# Fitting an antibody to the helical face of an Mrr domain protein

The surface this antibody covers is made of helices and neighbouring loops, with leucine and methionine side chains lying among charged ones. It belongs to a type IV restriction endonuclease Mrr domain-containing protein from Methanobacterium. None of these binders has been made or tested: structures and outcomes alike are computed.

Target: MRGINMCMRSSSIKKGELPRNITKSLVDTLQKEGYLVKQNFEYPNKISSNFDVKYPSYTLDIFAVKRNDIMVIKYENCSDVLSNKHKKLWKALSSKPGVNFHILVPSYCSEKAQLKSRMLNVPVKILCLNDWKDSFESSLRNSK

Starting antibody Fv: VH: EVTLKESGPALVKPTQTLTLTCTFSGFSESFEDIAAGWIRQPPGKALEWLANIFLGDKKFYNPSLKNRLTISKDTSKNQVVLTMTNMDPVDTATYYCARIDVSGFAVWGQGTMVTVSS VL: DIQMTQSPSSLSASVGDRVTITCLASEDIYNVLAWYQQKPGKAPKLLIYATDDLESGVPSRFSGSGSGTDYTLTISSLQPEDFATYYCQQDYGHPLTFGGGTKVEIK

Numbering runs sequentially along each chain, not by an antibody scheme. Binder residues are labelled heavy-chain or light-chain; all others belong to the target.

## The Leu115 helix and its surroundings

Trial 1 combines heavy-chain Ala35→Ile and light-chain Tyr92→Arg. The alanine rests on Leu115, the tyrosine on Cys78 and Tyr108. The pair seems to diminish predicted affinity sharply. No reliable bound structure emerges, so crowding by isoleucine and a misplaced arginine charge are only possibilities.

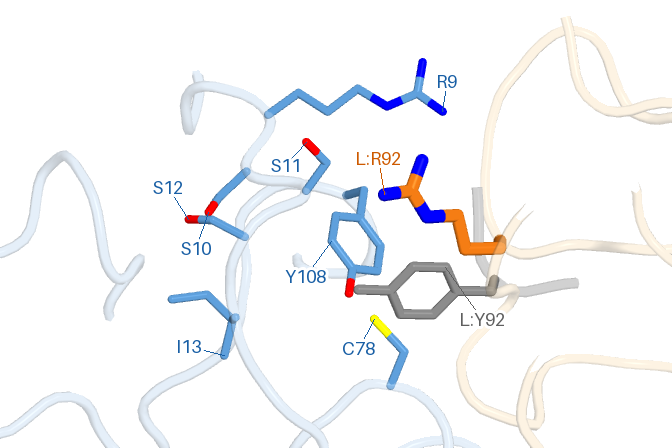
Light-chain Tyr92→Arg near Cys78 and Tyr108, with the old side chain gray, the new one orange and target residues blue. Each close-up shows one of several predicted models, with close polar atoms joined by dashes; the description keeps to bonds found in a majority of the models.

Trial 2 makes light-chain Tyr30→Lys, which replaces a contact with Lys15, and light-chain Tyr49→Leu, at a framework position grazing Leu82 and Asn84. Against the start, the prediction is far worse. The pose is uncertain, though lysine may repel Lys15.

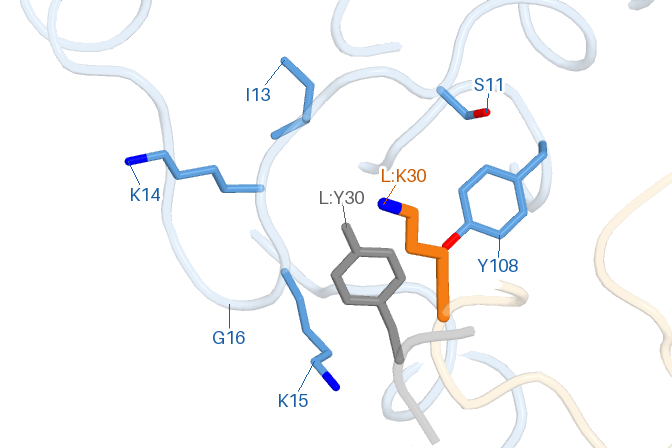
Light-chain Tyr30→Lys near Ile13, Lys14 and Lys15.

Trial 3 pairs heavy-chain Asp33→Tyr with heavy-chain Asp101→Glu. The first aspartate forms a salt bridge with Arg118; the second touches Met119. The modelled binder probably holds about as tightly. Tyrosine lies against Arg118, glutamate only brushes Lys112 and Leu115, and light-chain Tyr49 settles onto Leu82. New packing may offset the lost contacts.

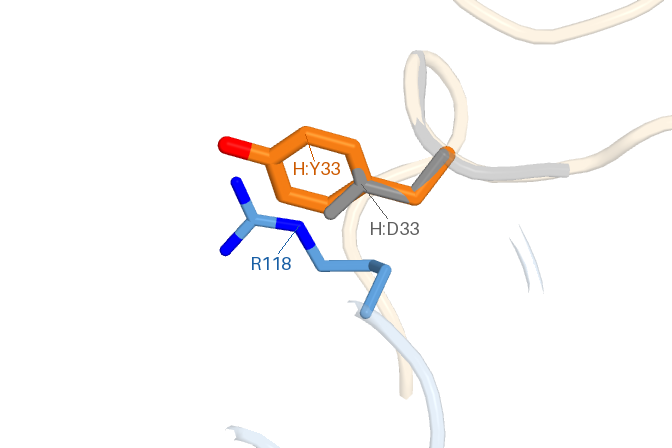
Heavy-chain Asp33→Tyr beside Arg118, with the old binder overlaid on the new pose.

Trial 4 tries heavy-chain Phe54→Leu and light-chain Asp53→Asn. The ring covers Glu111 and Lys112, while the aspartate skims Ser83 and Asn84. With both installed, the binder is predicted to be far inferior, and it cannot be placed reliably. Leucine may lack the flat surface this helix favors, but neither replacement is isolated here.

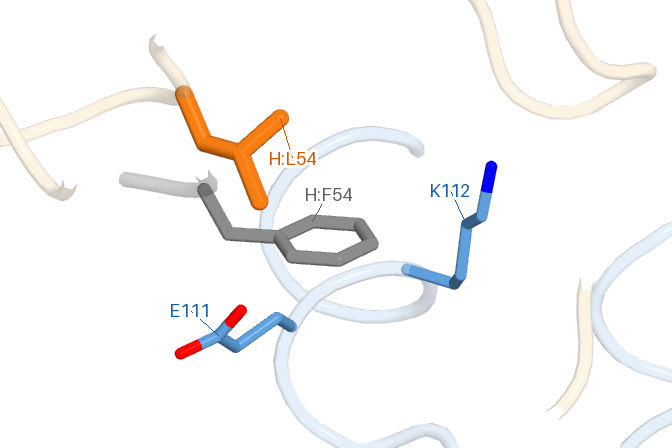
Heavy-chain Phe54→Leu beside Glu111 and Lys112.

Trial 5 makes light-chain Asp53→Pro, at that same edge, and light-chain Asp91→Lys, whose aspartate forms a salt bridge with Lys112. Together they seem to cut predicted affinity steeply. No dependable pose results; lysine facing lysine is a plausible cause, and proline could also strain its loop.

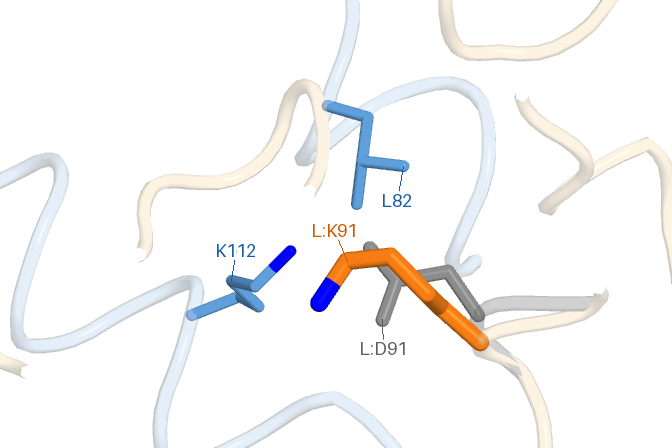
Light-chain Asp91→Lys near Leu82 and Lys112, overlaid on the earlier pose.

## The CDR3 loops, from Tyr108 to Met119

Trial 6 combines heavy-chain Ile100→Val and light-chain Tyr92→Lys. The isoleucine grazes Lys112 and Leu115; the tyrosine spans Cys78 and Tyr108. Compared with the start, still the best design so far, the prediction is worse. Valine keeps the faint contacts, while lysine retains Tyr108 but loses Cys78, suggesting a poorer fit to this largely nonpolar patch.

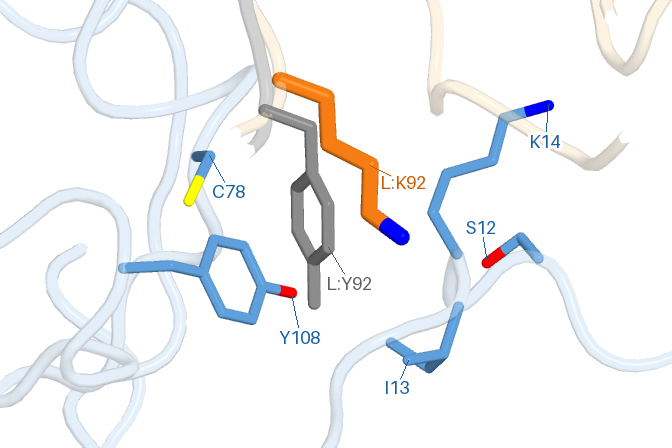
Light-chain Tyr92→Lys near Cys78 and Tyr108.

Trial 7 makes heavy-chain Asp101→Tyr, facing Met119, and light-chain Tyr92→Leu, facing Cys78 and Tyr108. The modelled binder probably grips more tightly, and both replacements carry forward. Each new side chain keeps its predecessor's partners. An aromatic ring may suit methionine better than a charge does, and leucine may fit its patch more neatly, but the credit cannot be divided.

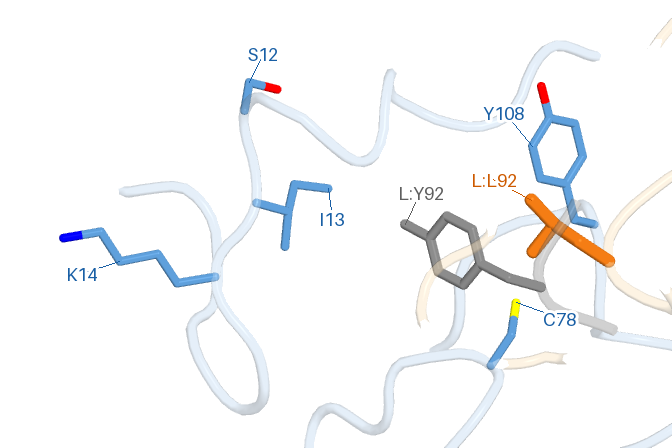
Light-chain Tyr92→Leu near Cys78 and Tyr108.

Trial 8 introduces heavy-chain Ile100→Tyr and heavy-chain Gly104→Val. Both old residues lightly touch Lys112, and the isoleucine also skims Leu115. With these installed, the binder is expected to be much inferior to the best design so far. No trustworthy pose appears; the added bulk may distort CDR-H3.

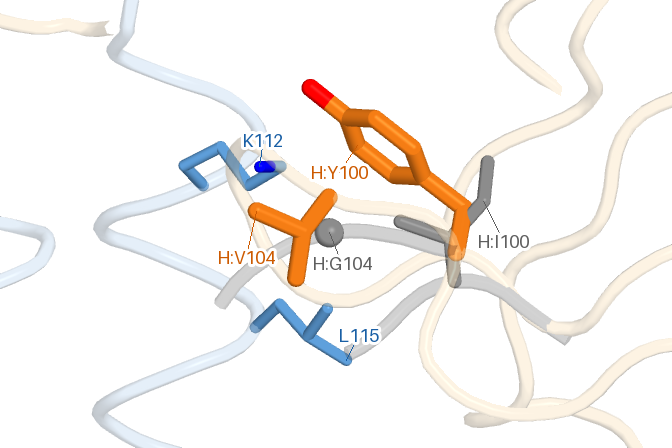
Heavy-chain Ile100→Tyr and heavy-chain Gly104→Val near Lys112 and Leu115, overlaid on the earlier pose.

Trial 9 makes heavy-chain Val102→Pro alone. Valine contacts Leu82, Leu115 and Lys116, with a backbone hydrogen bond to Lys112. The replacement seems to enhance predicted affinity and joins the best design so far. Proline trades Leu82 for Met119 and keeps the rest. Leu82 gains contact with light-chain Val32 and light-chain Tyr49 while losing light-chain Ala50, and light-chain Asp52 forms a salt bridge with Lys85. Proline restricts its backbone, so it may hold the loop in a shape that suits the helix.

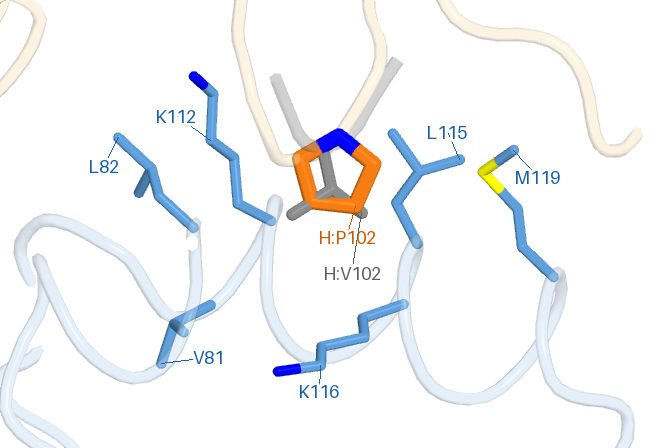
Heavy-chain Val102→Pro among Leu82, Lys112, Leu115, Lys116 and Met119.

## Around Arg118, Lys112 and Leu82

Trial 10 pairs heavy-chain Leu55→Asp with light-chain Asp91→Tyr. The leucine lies on Leu115 and Arg118, and the old aspartate bridges to Lys112. Against the best design so far, the prediction is far worse, with no dependable pose. Removing both a hydrophobic contact and a salt bridge is a likely reason.

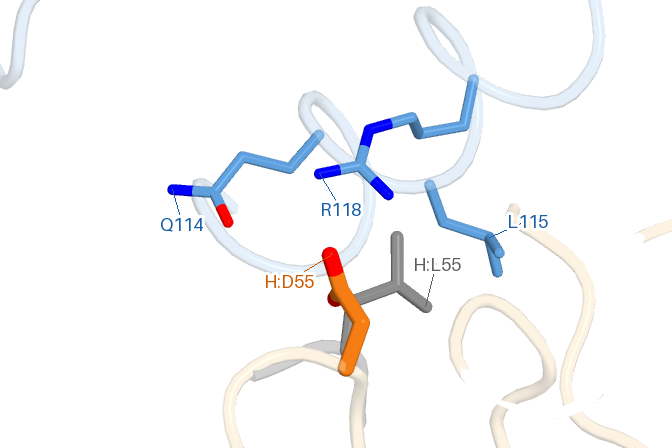
Heavy-chain Leu55→Asp near Leu115 and Arg118, overlaid on the earlier pose.

Trial 11 makes light-chain Tyr30→Asp, where the ring now leans on Ile13. Modelled binding probably stays about as tight, and the tyrosine is retained. Aspartate only brushes Lys15, Gly16 and Asn77 through Ser79, and light-chain Asp53 loses a salt bridge with Lys85. The ring appears dispensable.

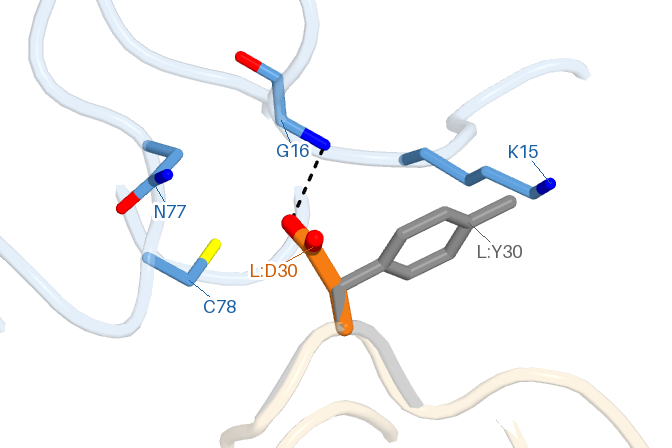
Light-chain Tyr30→Asp near Lys15, Gly16, Asn77 and Cys78, with the old binder overlaid.

Trial 12 combines heavy-chain Leu55→Phe, over Leu115 and Arg118, with light-chain Val32→Arg, over Cys78, Ser79 and Leu82. With both in place, the binder is predicted to be far inferior. Its placement is unresolved, but either larger side chain could crowd the interface, and arginine may repel Lys112.

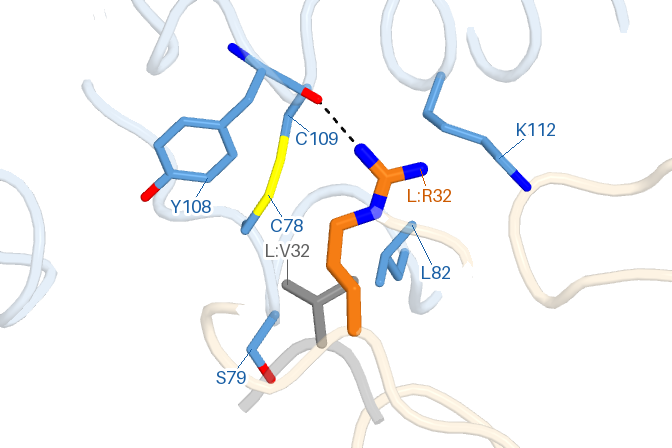
Light-chain Val32→Arg near Cys78, Ser79, Leu82 and Lys112.

Trial 13 makes light-chain Val32→Ala, at that same contact with Cys78, Ser79 and Leu82. It seems to leave predicted affinity intact and is not adopted. Alanine just reaches Ser79 and Leu82, and light-chain Tyr30 leaves Ile13. New contacts may compensate: light-chain Tyr49 meets Ser83, and light-chain Asp91 meets Leu82.

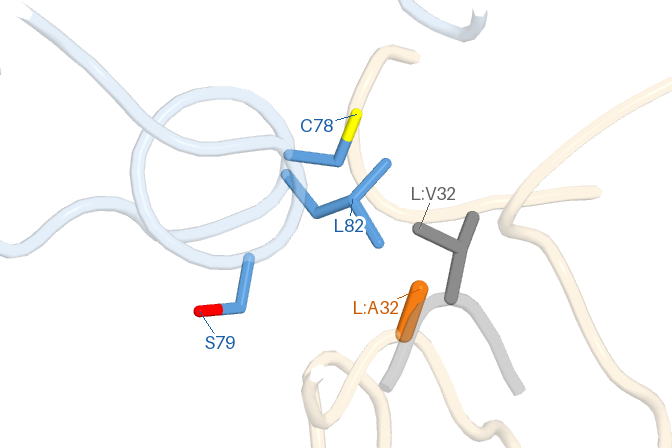
Light-chain Val32→Ala beside Cys78, Ser79 and Leu82.

Trial 14 changes only the salt-bridge partner of Lys112, through light-chain Asp91→Phe. Relative to the best design so far, the prediction is far worse. Phenylalanine lies against Lys112 and makes a backbone hydrogen bond to it, as does light-chain Leu92. Among other shifts, heavy-chain Pro102 loses its bond to Lys112, and light-chain Asp52 its bridge to Lys85. The new contacts apparently cannot substitute for a negative charge, consistent with the lysine and tyrosine variants here.

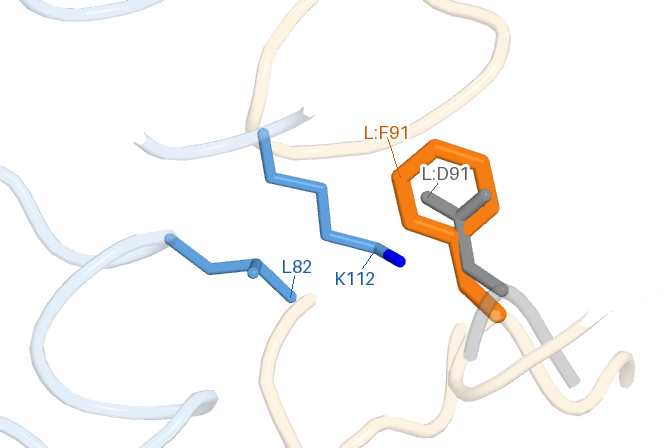
Light-chain Asp91→Phe beside Leu82 and Lys112.

## The charged rim

Trial 15 makes heavy-chain Leu55→Lys and heavy-chain Lys58→Gly. The leucine touches Leu115 and Arg118; the old lysine rests against Glu111 in a salt bridge. The modelled binder probably holds less tightly. The new lysine loses Leu115 and puts positive charge against Arg118, while glycine scarcely reaches Glu111. Either change could explain the decline, despite added packing between heavy-chain Asp33 and Arg118.

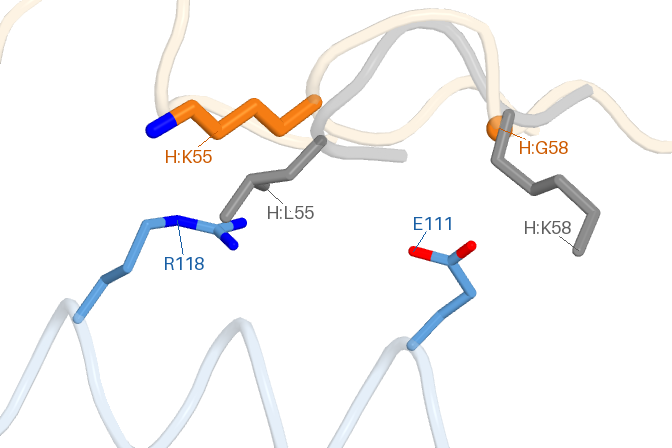
Heavy-chain Leu55→Lys and heavy-chain Lys58→Gly near Glu111 and Arg118, with the old binder overlaid.

Trial 16 revisits heavy-chain Asp33→Tyr, at the Arg118 salt bridge, and light-chain Val32→Ala, over Cys78, Ser79 and Leu82. With both installed, the binder is predicted to be roughly equivalent, and neither is kept. Tyrosine lies along Arg118, and alanine grazes Leu82. Fresh packing may again compensate, as light-chain Ala50 meets Ser83 and light-chain Asp91 meets Leu82.

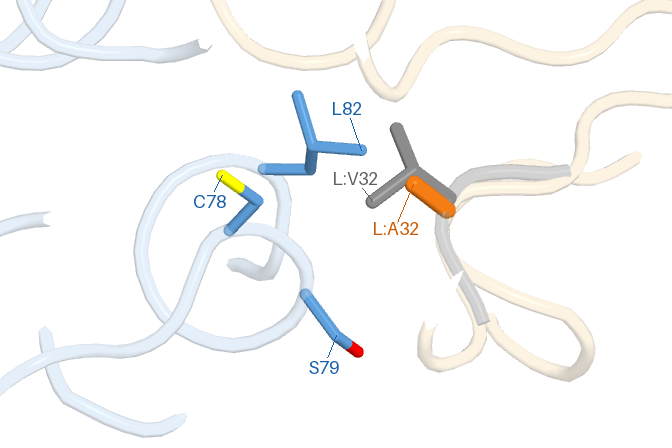
Light-chain Val32→Ala near Cys78, Ser79 and Leu82.

Trial 17 pairs heavy-chain Glu29→Trp with light-chain Asp53→Asn. The glutamate skims Met119; the aspartate now hydrogen-bonds to Ser83 and bridges to Lys85. The pair seems to leave predicted affinity about unchanged and is not adopted. Tryptophan finds no lasting contact, asparagine only brushes Ser83, and light-chain Asp52 also loses Lys85. These bridges may add little, perhaps because water competes for them.

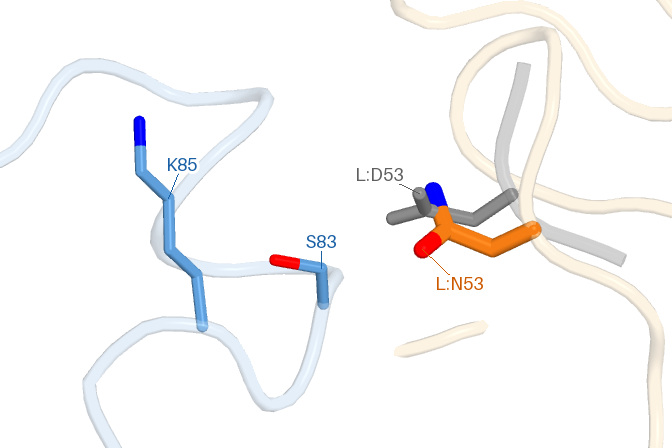
Light-chain Asp53→Asn beside Ser83 and Lys85.

## The whole interface

The best design overall carries heavy-chain Asp101→Tyr, heavy-chain Val102→Pro and light-chain Tyr92→Leu. It is predicted to be far better than the start, with moderate confidence in its modelled interface.

Final design: VH: EVTLKESGPALVKPTQTLTLTCTFSGFSESFEDIAAGWIRQPPGKALEWLANIFLGDKKFYNPSLKNRLTISKDTSKNQVVLTMTNMDPVDTATYYCARIYPSGFAVWGQGTMVTVSS VL: DIQMTQSPSSLSASVGDRVTITCLASEDIYNVLAWYQQKPGKAPKLLIYATDDLESGVPSRFSGSGSGTDYTLTISSLQPEDFATYYCQQDLGHPLTFGGGTKVEIK

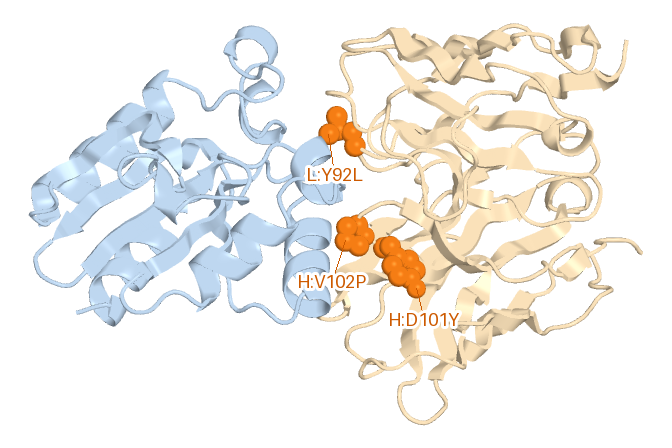
The final complex, with the target pale blue, the binder pale orange and side chains that differ from the start as orange spheres.

The predictions favor hydrophobic contact around a well-placed charge. Light-chain Asp91 supplies that charge to Lys112, and every variant lacking it fares far worse. Heavy-chain Pro102, against Leu115, Lys116 and Met119, is the one individually isolated gain. Heavy-chain Tyr101 on Met119 and light-chain Leu92 on Cys78 and Tyr108 are favored as a pair.

Less certainly, because the evidence comes from paired replacements, the predictions favor keeping heavy-chain Ala35 and heavy-chain Gly104 small, heavy-chain Phe54 aromatic, heavy-chain Leu55 aliphatic and heavy-chain Lys58 positive beside Glu111. They tolerate heavy-chain Tyr33, light-chain Asp30, light-chain Ala32 and loss of the Lys85 bridges. They disfavor extra bulk at the base of CDR-H3, and new positive charges near Lys15, Tyr108, Lys112 or Arg118.